# Fitting a minibinder to a GNAT acetyltransferase

The site on this GNAT family N-acetyltransferase from Alphaproteobacteria posed a mixed chemical problem. Arginines and exposed backbone groups lay beside hydrophobic patches, so a binder had to cover nonpolar surface while compensating any polar groups it took out of water.

Target sequence: MQITRWTADDLTAHRDALAEILHACVHAGASVGFVLPHPMTEARAFWDNLKQPIKAGERALFVATQDNRPVGTAQLVMATPANQPHRAEVSKVLVHPDARRQGIARALMQTLETHARAHGKTLLTLDTRTGDVAEPLYTALGFQTAGVIPGYCLSPDHRTLDATTYMYKSLA

Starting minibinder, 64 residues: VDYFSPSDPGANSPAYRAARRYLRSFDANRGRPAEELTEEALEALATNATDRMIDVLLDYISVR

Modelled complex:
């Protein structure tokens, strides 16, 4: 398994493989900004809309590959308001359901943290669905809980309004 | 399916029990655990998770 930072050209060339990861995660219940129905055309459009931000350096995209196939992603949102040049947001940490239990997400997080440090970021932030084991696991990676916002997101199956947990890690 | 080896160090620890419970619930409920873990189980994971637990579990967690 290898993790590389993708350019906008890499994304253009391999967009459909990334769309498969997003599509599979949403259909497996991930709360990542989408609800069902989530057609492949919507997943493709998400990645197409990221080409320009990646080219502009506003987002860094990291992709895990196995046997030349993408199996996981993570993004670092580098473009923050002018009073937050030291902060980056972690976004779209996704592992294809068929590639789980292999330490892919941990390796992606380690890679993005190294990148953040190298680019002068001293604060990472993220949010994730409350009620998963995400909070204790990210705590084990050195994140701290900032708080919970109830009723934050519609569940993918439209049955509930789910809370989100905001977390942060000082890299200083 | 057993997500962890019986030979893993501390395989009967509270953290391993919490990890197994979460994964079984996750698989049974199409990616939404039906059972909430106790505060004690969450604390055990937060303070005592091994590298193996993190490698297995974190792949199931997405970040928005």
């Amino acid at each position: 398994m290898q993790i590389t930072r993708w350019t906008a050209d890499d994304l253009t060339a391999h967009r459909d493989a990334l769309a498969e990861i997003l599509h599979a995660c949403v259909h497996a219940g991930a709360s990542v900004g989408f609800v069902l129905p989530h057609p492949m055309t919507e997943a493709r459009a998400f990645w197409d809309n990221l080409k320009q931000p990646i080219k502009a350096g506003e987002r860094a995209l990291f992709v895990a590959t196995q046997d030349n196939r993408p199996v996981g992603t993570a993004q670092l949102v580098m473009a923050t308001p002018a009073n937050q040049p030291h902060r980056a947001e972690v976004s779209k940490v996704l592992v294809h359901p068929d590639a789980r239990r292999q330490g892919i997400a941990r390796a992606l997080m380690q890679t993005l943290e190294t990148h953040a440090r190298a680019h002068g970021k001293t604060l990472l932030t993220l949010d994730t669905r409350t009620g998963d084991v995400a909070e204790p696991l990210y705590t084990a990676l050195g994140f701290q809980t900032a708080g919970v916002i109830p009723g934050y997101c519609l569940s993918p199956d439209h049955r509930t309004l789910d809370a989100t947990t905001y977390m942060y890690k000082s890299l200083a | 399916v057993d997500y962890f080896s019986p030979s893993d160090p501390g395989a009967n620890s509270p953290a391993y029990r919490a990890a197994r419970r979460y994964l079984r619930s996750f698989d049974a409920n199409r990616g939404r655990p039906a059972e909430e873990l106790t505060e004690e189980a969450l604390e055990a994971l937060a303070t005592n998770a091994t590298d193996r637990m993190i490698d297995v579990l974190l792949d199931y967690i997405s970040v928005r």

All the structures and effects described here were computed from predicted interfaces, and none was measured. Each mutant was made from the working design, the best binder up to that point, and compared with it.

## Helix 3 and the target's arginine-rich loop

The first mutant combined R52N, D59E and Y60F in binder helix 3. R52 had only grazed target R101, and Y60 had rested against target R100 and R101. D59 had hydrogen-bonded to the target backbone from R101 through A105. Predicted affinity fell sharply, and no reliable pose emerged. A longer acid may have fitted that backbone pocket poorly, although the three mutations could not be separated.

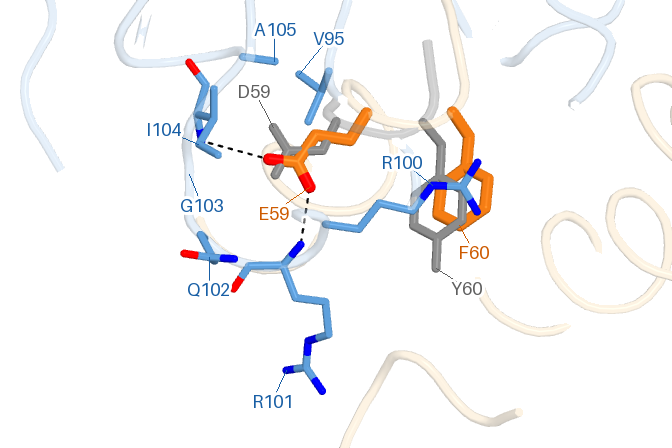
Binder D59E and Y60F with target V95 and R100 through A105, showing old side chains in gray, new ones in orange and target residues in blue. These views use one predicted model apiece and draw its polar contacts as dashes; only those that persist from model to model count as bonds in the text.

R52Q alone changed the helix 3 arginine that had brushed target R101. The prediction was essentially unchanged, and the mutation was not kept. Q52 made no lasting contact, while binder Y60 gained a hydrogen bond to target R101. The charge at position 52 seemed to matter little.

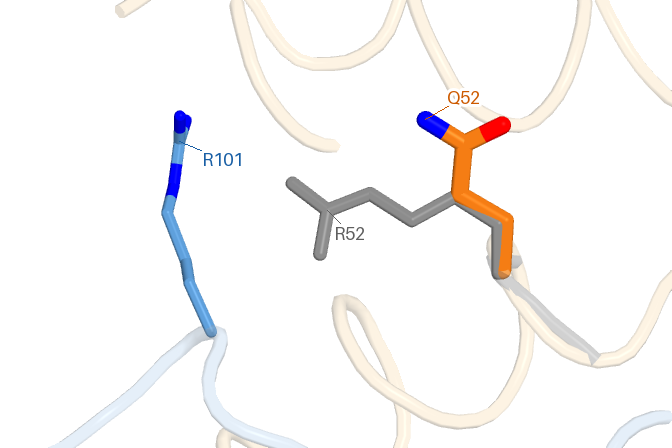
Binder R52Q beside target R101.

D59R reversed the charge of the aspartate held by the target's R101 to A105 backbone. It was strongly disfavored by the calculation, which could not place the binder with confidence. Backbone NH groups at the start of a helix suit a small anion, so the likely problem was that arginine was both bulky and positive.

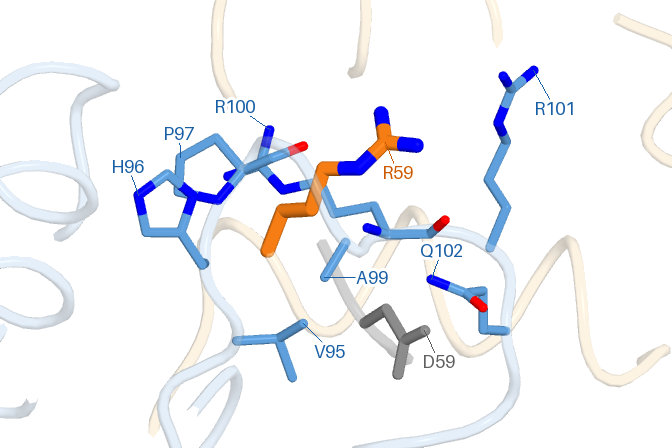
Binder D59R with target V95, H96, R100, R101 and Q102.

## The hydrophobic face and the C-terminal tail

L42H, V56D and L58D came together. L42, in helix 2, had touched target P136. In helix 3, V56 had met target R101, and L58 had nestled among target A105, R106, L137 and Y138. The mutant came out far behind in the prediction, with no dependable pose. Burying a carboxylate at position 58 was one plausible cost.

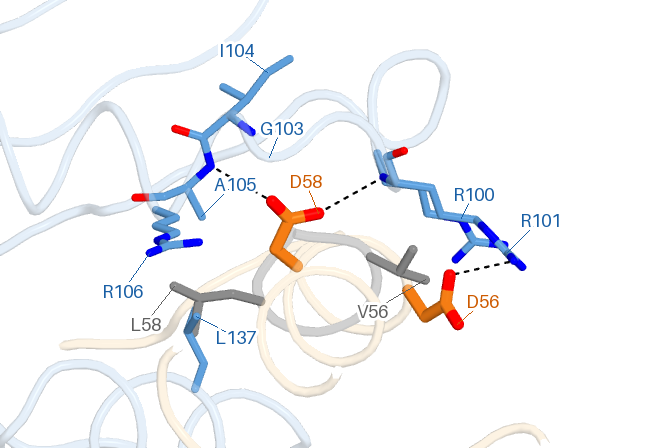
Binder L58D and V56D near target R101, A105, R106 and L137.

The next mutant paired F26Y, at a helix 1 contact with target R100, with L58E, at the leucine against target L137 and Y138. The predicted effect was strongly negative, and the binding geometry was unresolved. An acid in the leucine's largely nonpolar pocket was again suspect, though F26Y may have contributed.

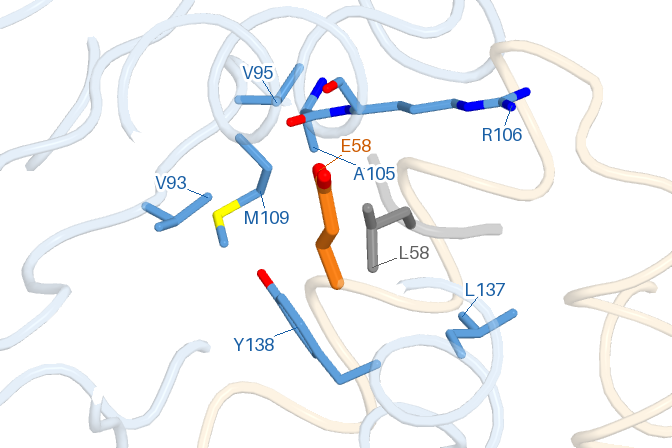
Binder L58E among target V93, A105, R106, L137 and Y138.

Y22R, V63T and R64L altered helix 1 and the tail. Y22 had lain against target D132 and V133, and binder V63 against target V90, V93 and Y138. R64 had formed a salt bridge with target D127 and hydrogen bonds with target S31 and T164. The combination was computed to be highly unfavorable and gave no trustworthy complex. Leucine could not supply the arginine's polar side-chain contacts, which may explain part of the loss.

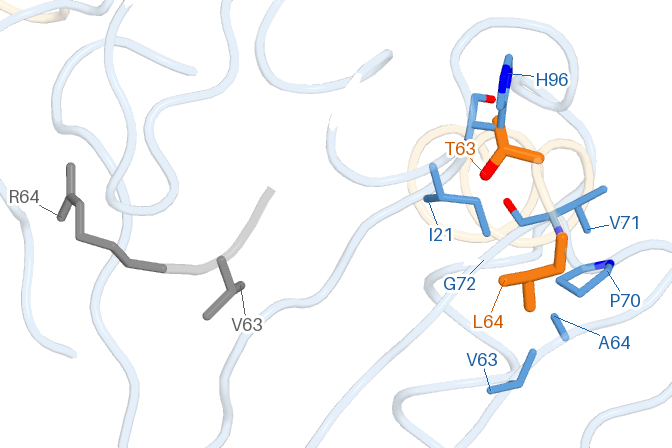
Binder R64L and V63T, drawn with the target's own I21, V63, A64, P70 and H96.

D51E lengthened a helix 3 acid that had paired with target R106. Predicted affinity held about level, and the starting sequence remained the working design. E51 kept the salt bridge, suggesting that either length of acid could reach this flexible arginine.

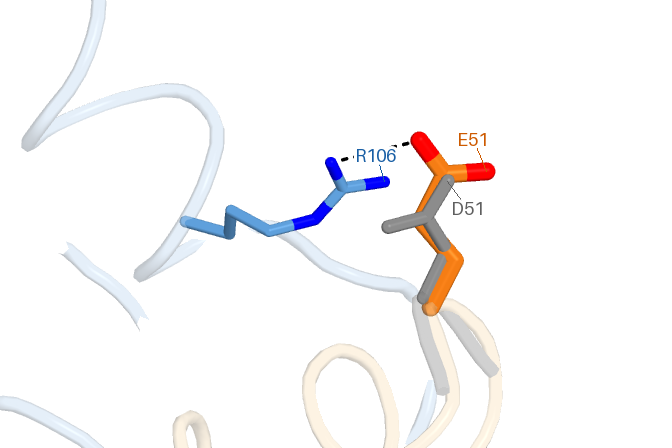
Binder D51E beside target R106.

L45M changed a helix 2 contact with target P136, while R64W replaced the arginine paired with target D127. Predicted affinity dropped steeply, and the binder had no well-defined position. As with R64L, losing the terminal guanidinium was a reasonable explanation, but neither mutant isolated it.

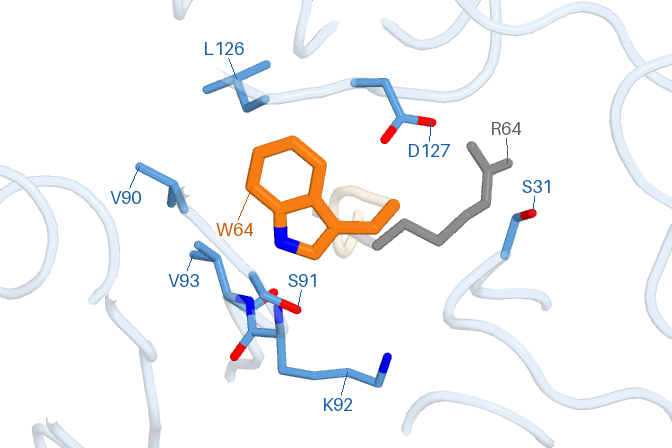
Binder R64W with target S31, S91, K92 and D127.

I61F alone altered a tail residue that had sat against target D132, V133 and A134. The calculation heavily disfavored it and offered no credible pose. The rigid ring was probably too large, or wrongly shaped, for the space that isoleucine filled.

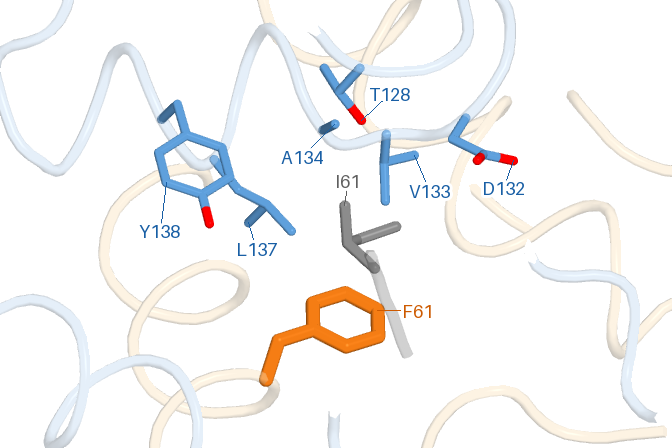
Binder I61F near target D132, V133, A134 and L137.

Y22F removed the hydroxyl from the tyrosine beside target D132 and V133, and L58A shortened the leucine against target L137 and Y138. This pair came out far behind in the prediction, without a settled binding mode. Alanine would be expected to leave a cavity, though the lost hydroxyl could also have mattered.

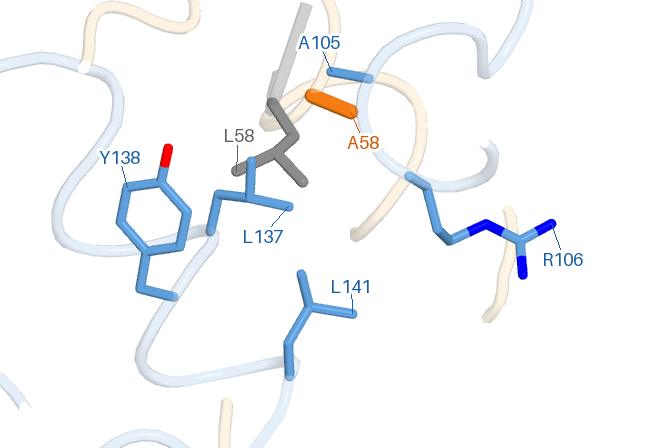
Binder L58A with target A105, R106, L137, Y138 and L141.

G31S, A46L and L58Y followed. Loop residue G31 had scarcely reached target A28 and R129, A46 in helix 2 had touched target P136 and T139, and L58 had occupied its pocket by target L137. The predicted effect was large and negative, leaving no reliable contacts to inspect. Tyrosine may have overfilled the pocket. The replacements at position 58 all fitted a need for leucine's size and hydrophobicity, but each came with other mutations.

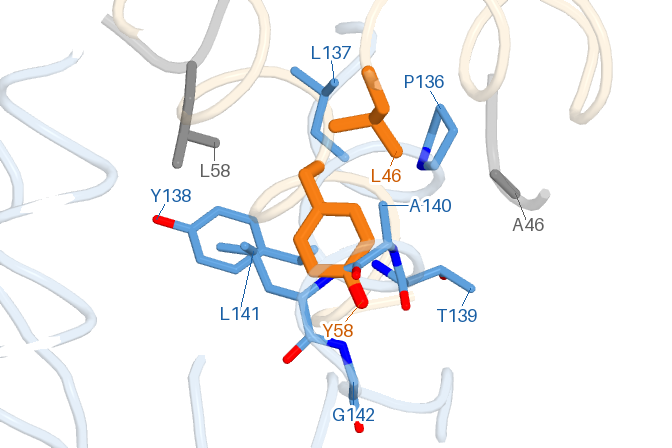
Binder L58Y and A46L along target P136 through G142.

A46R and V63I changed the alanine by target P136 and T139 and the tail valine by target V90, V93 and Y138. Predicted affinity rose, and this became the working design. R46 added a salt bridge to target E135. I63 kept the backbone hydrogen bonds to target K92 and V93 and also reached target L126 and T128. The new charge pair, the fuller pocket or both could have supplied the gain.

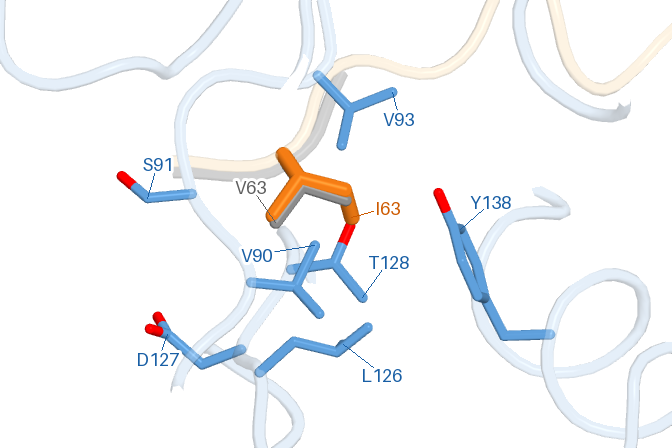
Binder V63I among target V90, V93, L126, T128 and Y138.

## The connecting loop and the charged rim

R32L changed the loop between binder helices 1 and 2, where the arginine had paired with target D162 but also sat close to target R129. It was favored by the calculation and carried forward. L32 settled against target G29, P156 and D157, while target R129 gained a hydrogen bond with the backbone of binder G31 and a contact with binder P33. Relief of charge repulsion and the new packing apparently outweighed the lost salt bridge.

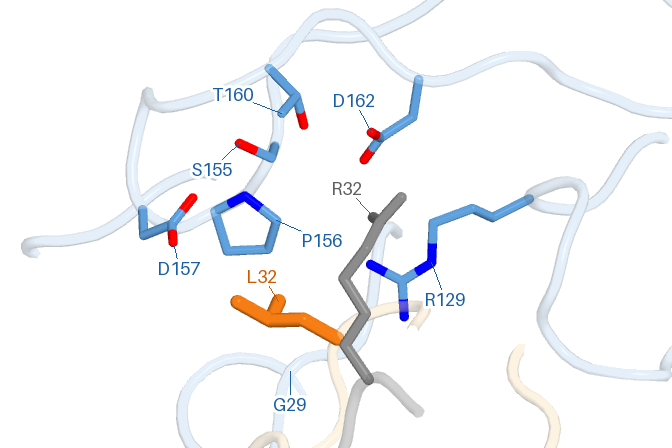
Binder R32L with target G29, R129, P156, D157 and D162.

P9G altered a loop proline with no persistent target contact, and L32R put arginine back in place of the leucine against target G29, P156 and D157. The pair was computed to be unfavorable and was dropped. Neither new residue engaged the target consistently. This supported a preference for leucine at position 32, although glycine might also have loosened the binder.

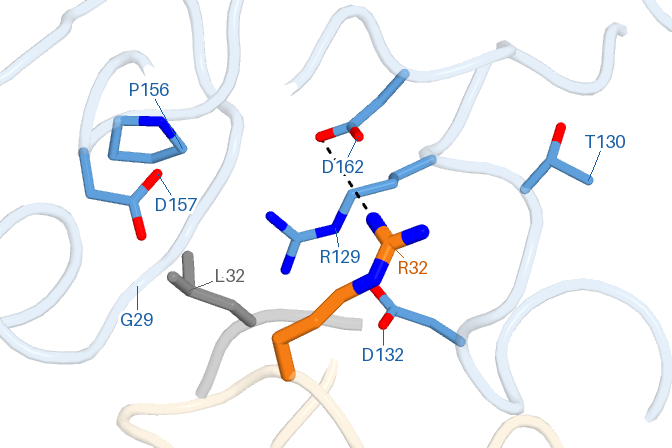
Binder L32R with target G29, R129, P156, D157 and D162.

R20D, L37D and D51E were introduced together. R20, in helix 1, had made no stable target contact, L37 in helix 2 had touched target V133, and D51 had paired with target R106. The mutant came out ahead in the prediction and became the working design. Neither D20 nor D37 held a target contact, while E51 kept the salt bridge and added a hydrogen bond involving backbone with target R106. Binder L42 now reached target V133, and binder L45 and I54 reached target L137, although some contacts elsewhere were lost.

The contacts did not single out a cause, and D51E alone had been neutral earlier. Modest repacking may have helped, as may a more negative binder facing an arginine-rich site.

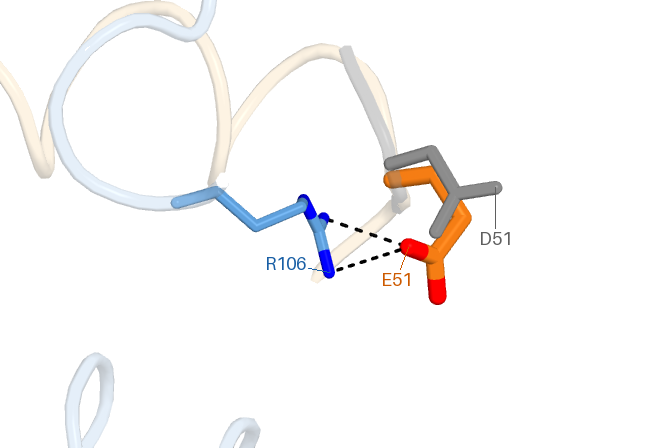
Binder D51E and target R106.

D55Q and Y60E moved a negative charge along helix 3. D55 had formed a salt bridge with target R106, and Y60 had lain against target R100 and R101, hydrogen-bonding to the latter. Predicted affinity fell, so the working design stayed as it was. E60 formed salt bridges with both of those arginines, but Q55 only touched target R106, and binder R46 lost its bridge to target E135. The new charge pairs seemingly did not make up for the lost ones or for the aromatic ring.

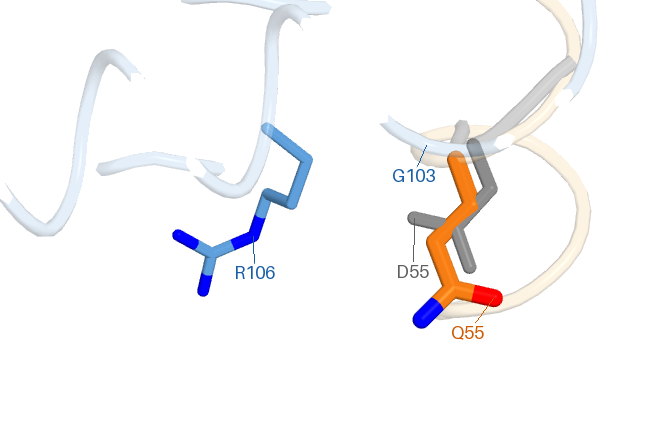
Binder D55Q with target G103 and R106.

## The whole interface

The best design carried R20D, R32L, L37D, A46R, D51E and V63I. It came out far ahead of the start in the prediction, with a confidently modelled interface.

Final sequence: VDYFSPSDPGANSPAYRAADRYLRSFDANRGLPAEEDTEEALEALRTNATERMIDVLLDYISIR

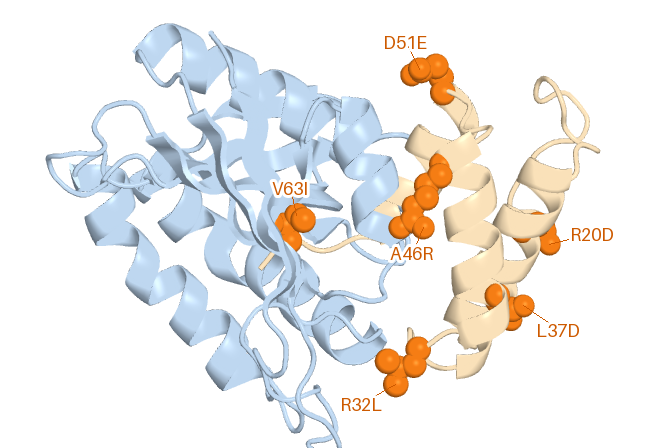
The final complex, with the target in pale blue, the binder in pale orange and side chains that differ from the start as orange spheres.

The predictions favored a binder anchored by helix 3 and its tail. The clearest preferences were aspartate at position 59, against the target's R101 to A105 backbone, and isoleucine over an aromatic ring at 61. Combined mutations also pointed to leucine at 58, isoleucine at 63 beside the target's strands, and arginine at 64 facing target D127.

Around that core, the favored design placed leucine at 32, hydrophobic side chains at 42, 45 and 54 along the target helix bearing L137, arginine at 46 opposite target E135, and acids at 51 and 55 opposite target R106. The calculations argued against positive charge at 59 or 32 and, less directly, against acidic, tiny or aromatic residues at 58 and nonpolar ones at 64. They also cautioned against adding salt bridges at the expense of existing contacts.